# Designing an Antibody Against Acyl Carrier Protein: A Worked Example

The target is acyl carrier protein, a small helical protein that carries growing fatty acid chains during their synthesis. The binder is an antibody Fv, made of a heavy and a light variable domain.

Target sequence: MERAEIISQILAILEDVAEVSPEDVNENSVLMDDLDLSSMEILTIVADLEETFGLRIPEKELRNFVTIGDLVDYLAANAG

Starting binder, heavy then light domain: VH: QVQLVESGPGLVQPSQSLSITCTVSGFSLSQYAVHWVRQSPGKGLEWLGVILMVGEVEYNAAFISRLSITKDNSKSQVFFKMNSLQPNDTAVYYCDRHTANPDSEYYWGQGTLVTVSA VL: DVLMTQSPLSLPVSLGDQASISCRSSQTLSRRKGRNRLEWYLQKPGQSPKLLIYKNSKLAYGVPDRFSGSGSGTDFTLKISRVEAEDLGVYYCFQRLKRPYTFGGGTKLEIK

Structure prediction before any mutation:
């Protein structure tokens, strides 16, 4: 799956779950500090990503998701 | 150094089209959205639209029928085209990089004055 | 569209004064979590607007702490604790909650 396609799906989930404007996001955006996401919102986003990409994300990986780029990198490596 | 530079025609005749190129440096258009804003004596500052890092565009509905924003990531250029200009479209046109990044650095071009003759 | 109304239109001050600029929106700018999508800009003569405050109360990079933003919902205030010459110009509020994003009409801070 193309990196741009993964990013587009992440942007859609962010807007739906947390009302994050897509134009405010880049790969360096820090989930909690830049996008003001709570731990609960991050968990919801991860669950939506699992459903969208048809995969399971182990709980131990959650601490590795600091930026949007971290999510994109994980999905690029594991969803395809 | 992050920089945005608008290049436009200066003078436009009524009912003609406006084309402005925003050339960026110091960052990639594949990683940041670019916004367009204009400033006129009559209407002040108006947000016109945004092109996302993934190439999707959102327009101010007041302009959507006559405005097109595109880009070429490899050239580091964003293209702004507006049709059917009238004298009240006379304004300084800006492109800017705006983000919710913790650095909180917003970068604006210096702007380009477009005058639509009466 | 969200209408942004600033007051006063002109604010004459002496250097060292406190200054207070009001911005009111026609709709609440709070998201479901109370986060306010309100920004403040300063435009000096001949320059592009410069971001001062984002998310209503957070100082942009390099902005001195004599600037502060407060308020919530529909009523917002920019305060300058001690006005300096470099603070003169036109101040704009800007909402980023709902497209199309909209600016206030401006408040000119000038020497009386």

The prefixes H: and L: mark the binder's heavy and light chains; residues called "target" belong to acyl carrier protein. Numbering runs sequentially along each chain, not by an antibody scheme. Structures and binding effects alike are computed, not measured: plausible, perhaps, but predictions only.

## The site

The binder covers a helix bearing target I7, S8, L11 and E15, the loop from E19 to V30, and the stretch around D34 to E41. Two characters meet here. Target I7 and L11 offer a greasy patch, touched by H:M53 and H:V54. Around it lie many acids: E15, E19, E23, D24, E27, D34, D36 and E41. In the starting model, L:R96 forms a salt bridge with target D24, L:R99 with target E15 and E23, L:R32 with target E41, and L:K55 with target D36. L:Y101 hydrogen-bonds to target E23, and H:L52 packs against target P22 and E23.

Each mutant below is built on the best design so far and compared with it.

## 1. L: R to K at position 96, Y to T at position 101

After these two CDR-L3 mutations, the binder is predicted to hold on to the target far more loosely than the starting design does. L:R96 had a salt bridge with target D24, and L:Y101 both packed on and hydrogen-bonded to target E23. The model places neither replacement with confidence. Threonine is much smaller than tyrosine, so lost packing may contribute, but the two mutations cannot be separated. The starting design remains the best.

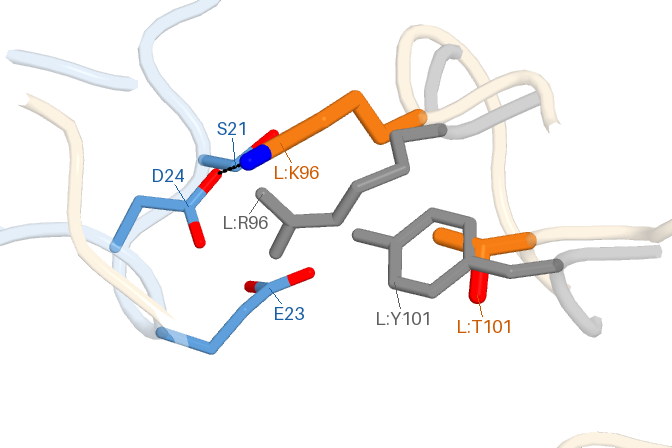
Close-up of L: R96K and Y101T near target S21, E23 and D24, with the old side chains gray, the new ones orange and the target's residues blue. Here and below, any dashes link polar atoms that lie close in one sampled model; the discussion ignores those that don't recur across predictions.

## 2. H: Y to D at position 32, L to Y at position 52; L: Y to F at position 101

Together, these three mutations are expected to weaken binding greatly. H:Y32, in CDR-H1, packed on target N26; H:L52, in CDR-H2, lay against target P22 and E23; L:Y101 held target E23. None of the new side chains has a reliable modelled position. Aspartate brings negative charge to an already acidic site, a likely handicap, though the blame cannot be divided among the three. The starting design stays in place.

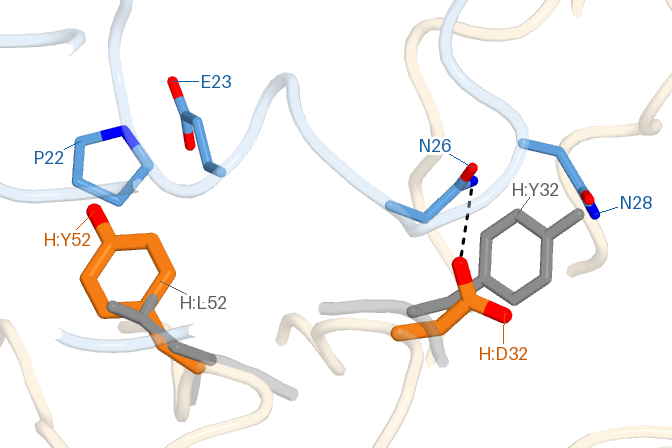
Close-up of H: Y32D and L52Y near target P22, E23, N26 and N28.

## 3. H: V to T at position 54

With this CDR-H2 mutation, the binder may well bind the target just as before, according to the prediction. H:V54 packed on target I7 and L11; threonine packs on target I7 and S8 instead. Elsewhere, H:Y32 gains a hydrogen bond to target N28, while H:A100 loses its backbone-to-backbone hydrogen bond with target D24. Valine and threonine are similar in size, which may be why the exchange costs little. With no clear gain, the starting design is kept.

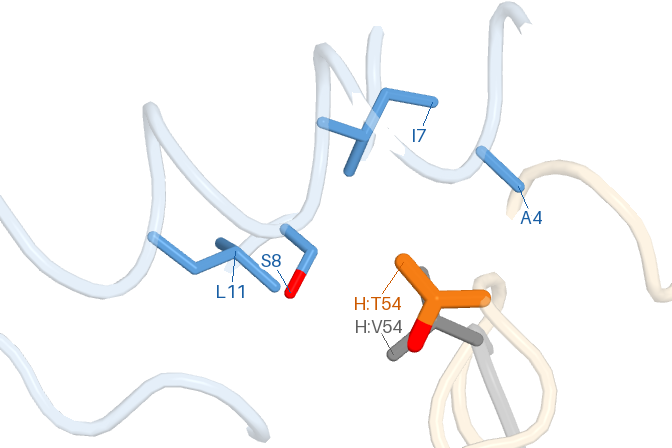
Close-up of H: V54T near target A4, I7, S8 and L11.

## 4. H: L to F at position 52, A to I at position 100, N to G at position 101

Note: this trio is expected to weaken the complex with the target severely. H:L52 packed on target P22 and E23. In CDR-H3, H:A100 packed on target D24 and shared a backbone-to-backbone hydrogen bond with it, while H:N101 only grazed target N26 and D34. The model gives no dependable placement for any replacement. Phenylalanine and isoleucine are both bulkier than what they replace, so crowding is possible but unproven. The starting design carries on.

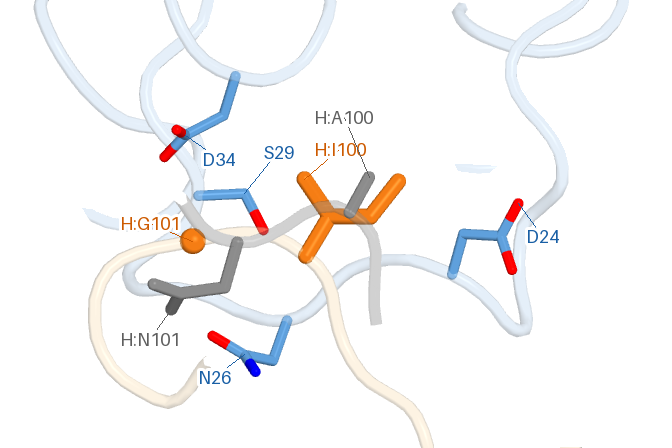
Close-up of H: A100I and N101G near target D24, N26, S29 and D34.

## 5. H: Y to M at position 32; L: K to L at position 58, R to V at position 99

After these mutations, the binder is predicted to hold on to the target far more loosely than the best design so far does. H:Y32 packed on target N26, and L:K58, in CDR-L2, had no lasting target contact. L:R99, in CDR-L3, formed salt bridges with target E15 and E23. Valine has no charge with which to replace them, a plausible reason for much of the loss, although all three changes came together and none is confidently modelled. The starting design is retained.

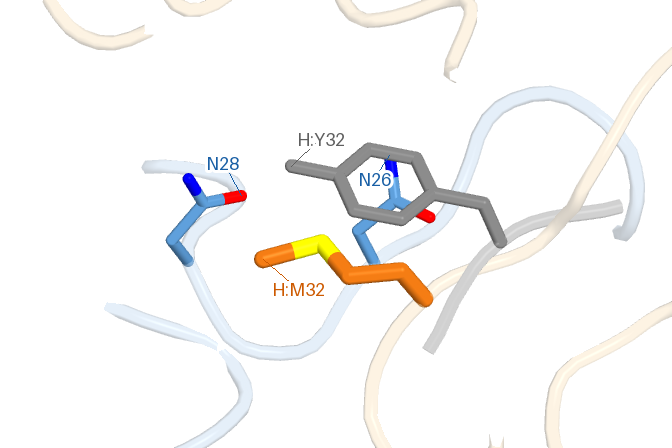
Close-up of H: Y32M near target N26 and N28.

## 6. L: K to R at position 55, R to H at position 96, Y to R at position 101

This triple mutation is expected to leave binding roughly as is. In CDR-L2, L:R55 keeps the salt bridge with target D36 and hydrogen-bonds to the backbone of target D33 rather than D34. L:H96 swaps a salt bridge with target D24 for a hydrogen bond, while L:R101 gives up target E23 and forms its own salt bridge with D24. H:Q31 and H:Y32 gain contacts with target E27 and N28, but H:A33, H:M53 and H:V54 lose some packing. Perhaps the charge lost at one position is made good at another. The starting design still stands.

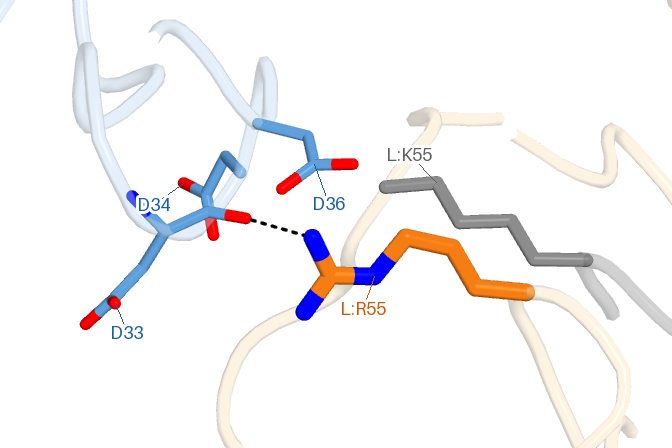
Close-up of L: K55R near target D33, D34 and D36.

## 7. H: A to R at position 33, T to N at position 99; L: R to I at position 31

With these mutations, the binder may well bind the target far less avidly, the prediction suggests. H:A33, in CDR-H1, packed on target E23, and H:T99, in CDR-H3, hydrogen-bonded to target N26. L:R31, in CDR-L1, packed on target E19 and hydrogen-bonded to the backbone of target A18 and E19. The modelled positions of all three new residues are uncertain. Isoleucine's side chain cannot make hydrogen bonds, which may be part of the cost; the separate contributions remain unknown. The starting design is unchanged.

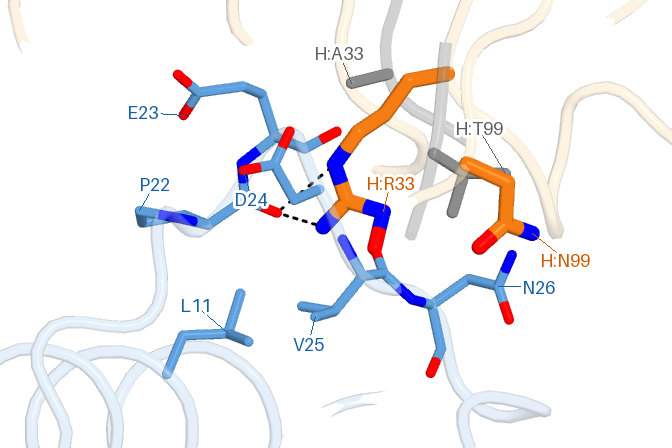
Close-up of H: A33R and T99N near target L11, P22, E23, D24, V25 and N26.

## 8. L: Y to F at position 101

Note: this single mutation is expected to weaken the complex with the target. Phenylalanine keeps tyrosine's aromatic ring but lacks its hydroxyl group, and so cannot make the side-chain hydrogen bond that L:Y101 made to target E23. That is the likely reason, although the new side chain's position is uncertain. Because nothing else changes, this loss belongs to position 101 alone. The same exchange may therefore have contributed to mutant 2's decline. The starting design remains the reference.

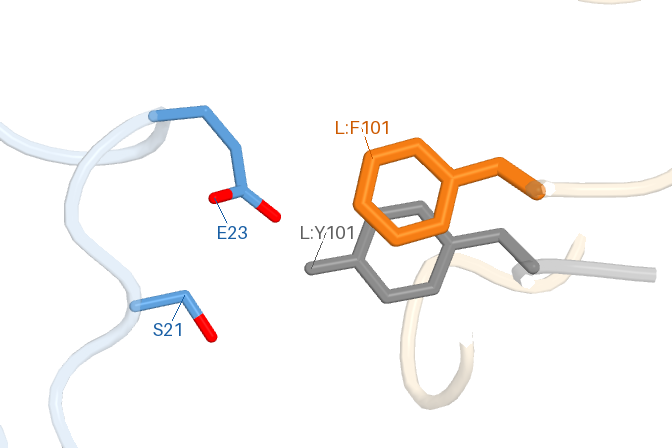
Close-up of L: Y101F near target S21 and E23.

## 9. H: H to N at position 98

After this CDR-H3 mutation, the binder is predicted to hold on to the target more tightly than the starting design does. The contacts do not explain why. Both histidine and asparagine merely brush target E23, and the model even loses light-chain contacts: L:R32 no longer packs on target A18, and L:R35 drops its hydrogen bond to the backbone of target D36. The mutation is carried forward, and H:N98 is now part of the best design so far.

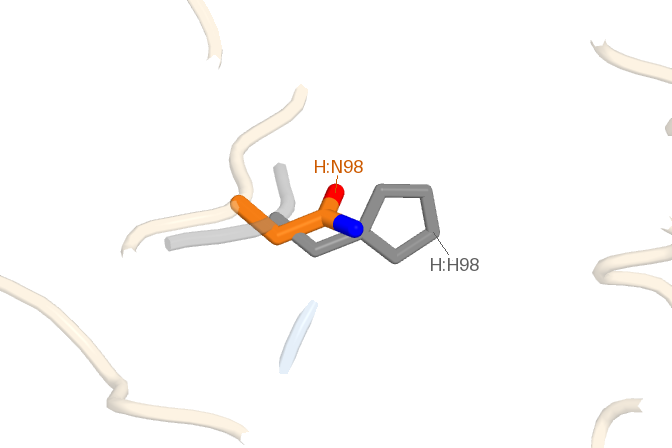
Close-up of H: H98N, with no target residue close enough to be drawn.

## 10. H: Y to K at position 32, N to I at position 98; L: K to S at position 33

This combination is expected to weaken binding. H:K32 still packs on target N26, and H:I98, like asparagine before it, only skims target E23. In CDR-L1, L:K33 had light contact with target D36, L37 and S38; serine keeps only a trace of D36. H:E56 gains a hydrogen bond to target S8, but L:K55 loses one to the backbone of target D34. Removing lysine's positive charge near target D36 may hurt, though the mutations are not isolated. The design with H:N98 is kept.

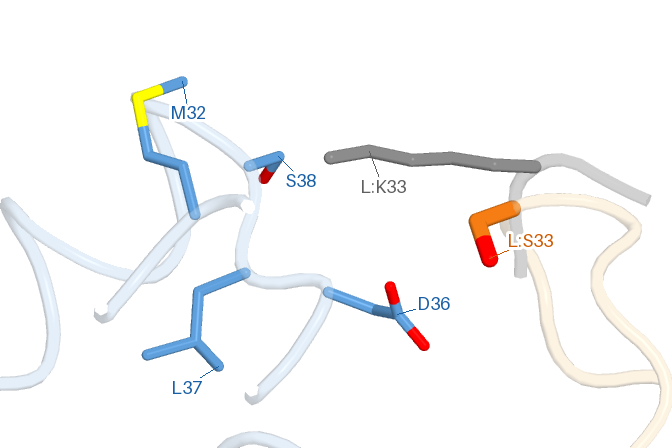
Close-up of L: K33S near target M32, D36, L37 and S38.

## 11. H: Y to F at position 32

With this mutation, the binder may well bind the target much as before, by the model's estimate. Tyrosine and phenylalanine both pack on target N26. Only the hydroxyl group is removed, so that group is probably of little importance here, in contrast to L:Y101. The best design so far keeps its tyrosine.

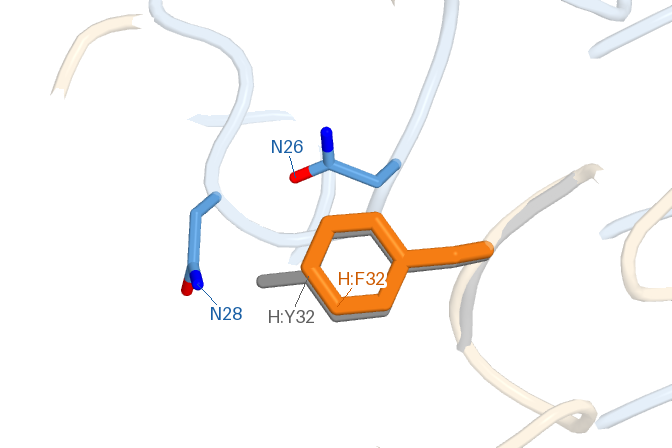
Close-up of H: Y32F near target N26 and N28.

## 12. H: E to I at position 58, T to Q at position 99

Note: this pair is expected to strengthen the complex with the target. H:E58, in CDR-H2, had no lasting target contact; isoleucine lightly touches target P22 and E23. H:Q99 packs on target D24 and hydrogen-bonds to target N26, where threonine made only slight contact. H:Q31 also gains packing on target E27 and H:V54 on A4, while H:A33, H:M53 and H:V54 each lose a contact. Removing a negative charge near target E23 may help, but the pair shares the credit. Both mutations are carried forward.

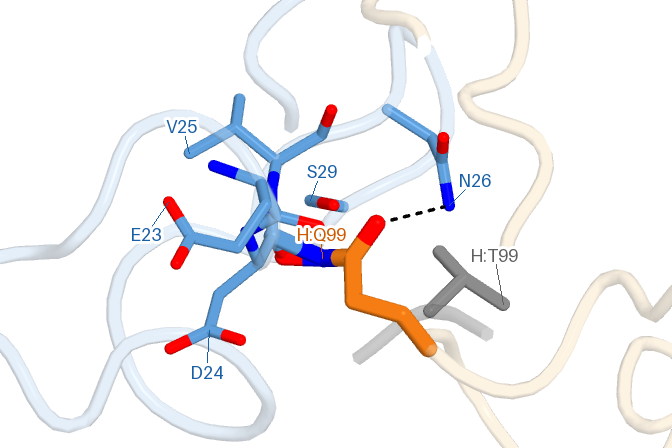
Close-up of H: T99Q near target E23, D24, V25, N26 and S29.

## 13. H: Q to N at position 99, N to L at position 101, P to K at position 102

After these three CDR-H3 mutations, the binder is predicted to hold on to the target more tightly than the best design so far does. H:N99 packs on target D24 and hydrogen-bonds to its backbone, giving up the bond to target N26. H:L101 now packs on D24 as well. H:K102, replacing a proline without lasting contact, forms a salt bridge with target D34 and a hydrogen bond to the backbone of target N28. H:Q31 gains hydrogen bonds to target E27, while H:Y32 loses its packing on N26 and L:K55 its salt bridge with D36. Lysine's charge suits this acidic site, a probable but unisolated advantage. All three mutations are carried forward.

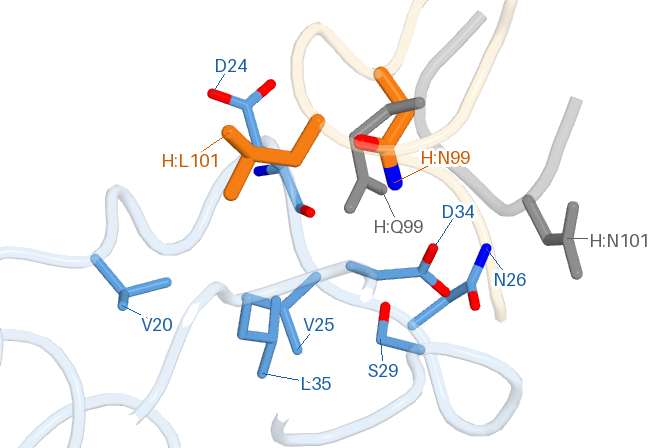
Close-up of H: Q99N and N101L near target V20, D24, V25, N26, S29, D34 and L35.

## 14. H: L to V at position 52, V to L at position 54; L: Y to E at position 101

This triple mutation is expected to weaken binding severely. H:V52 keeps its packing on target E23 but loses P22; H:L54 keeps target A4, I7 and S8 but loses L11. L:E101 sits close to target E23, where two negative charges should repel each other, the most evident liability in the set. New contacts from H:L101 to target L35 and from L:R35 to target D36 and E41 do not make up for it. The best design so far is retained.

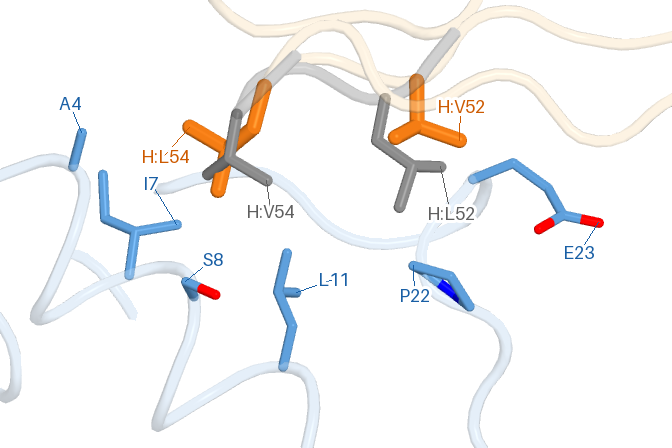
Close-up of H: L52V and V54L near target A4, I7, S8, L11, P22 and E23.

## 15. H: Q to K at position 31, M to V at position 53, I to K at position 58

With these mutations, the binder may well bind the target far less avidly, the prediction indicates. H:Q31 hydrogen-bonded to and packed on target E27; lysine scarcely meets target N26. H:M53 reached target I7, L11, V25 and N26, whereas H:V53 keeps no lasting contact, nor does H:K58. Valine is smaller than methionine, which may explain the lost packing, though not the whole result. The best design so far stays as it was.

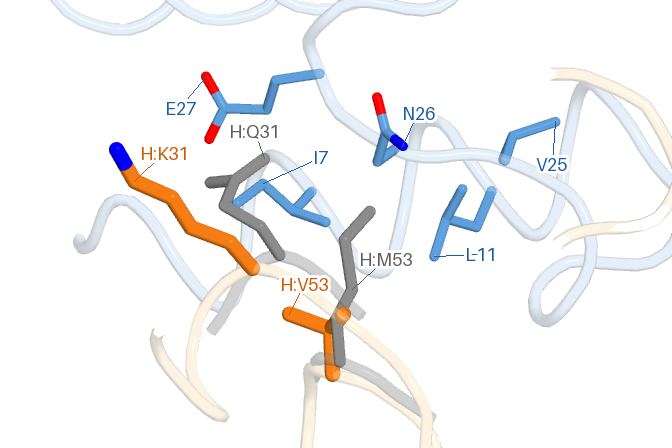
Close-up of H: Q31K and M53V near target I7, L11, V25, N26 and E27.

## The best design overall

The best design is mutant 13. It differs from the start at five heavy-chain positions: I58, N98, N99, L101 and K102. It is predicted to bind far more strongly than the starting design, and its modelled interface is confident.

Final binder, heavy then light domain: VH: QVQLVESGPGLVQPSQSLSITCTVSGFSLSQYAVHWVRQSPGKGLEWLGVILMVGEVIYNAAFISRLSITKDNSKSQVFFKMNSLQPNDTAVYYCDRNNALKDSEYYWGQGTLVTVSA VL: DVLMTQSPLSLPVSLGDQASISCRSSQTLSRRKGRNRLEWYLQKPGQSPKLLIYKNSKLAYGVPDRFSGSGSGTDFTLKISRVEAEDLGVYYCFQRLKRPYTFGGGTKLEIK

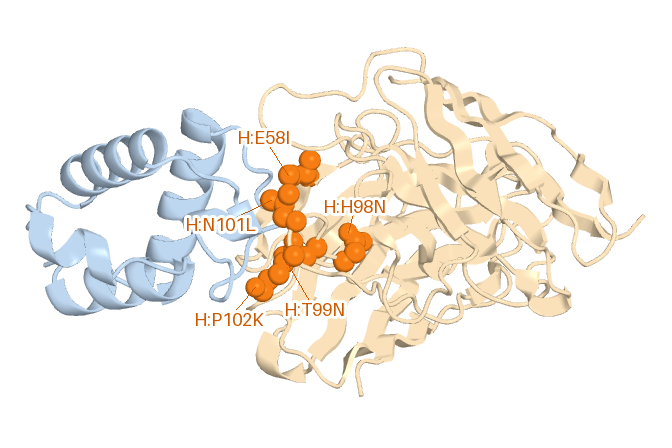
The whole final complex, with the target pale blue, the binder pale orange and the side chains that differ from the start shown as orange spheres.

## What this target wants from a binder

The predictions favor positive charge opposite the target's acids. In the final model, L:R96 pairs with target D24, L:R99 with E15 and E23, L:K33 with E41, and H:K102 with D34. Charge alone is not enough, however: lysine at H:31 and H:58 came with lost contacts and a much weaker prediction, though alongside a third mutation.

L:101 needs a side chain that can engage an acid. Tyrosine does so through target E23, and its exchange for phenylalanine alone is predicted to cost binding. Arginine was tolerated in company with other changes; glutamate is best avoided.

Against target I7 and L11, the predictions favor methionine at H:53 and a compact side chain at H:54, where valine and threonine appear equivalent. Leucine at H:52 is the safest choice, since tyrosine, phenylalanine and valine all appeared in much weaker combinations, never alone.

In CDR-H3, asparagine at H:98 helps for reasons the contacts do not show. Asparagine at H:99, leucine at H:101 and lysine at H:102 work as a set around target D24, N28 and D34. Asparagine at H:99 also appeared in the much weaker mutant 7, so its surroundings seem to matter. H:32 accepts tyrosine or phenylalanine equally well. Above all, the predictions advise against adding negative charge near target E23, or giving up a charged or hydrogen-bonding contact with nothing to replace it.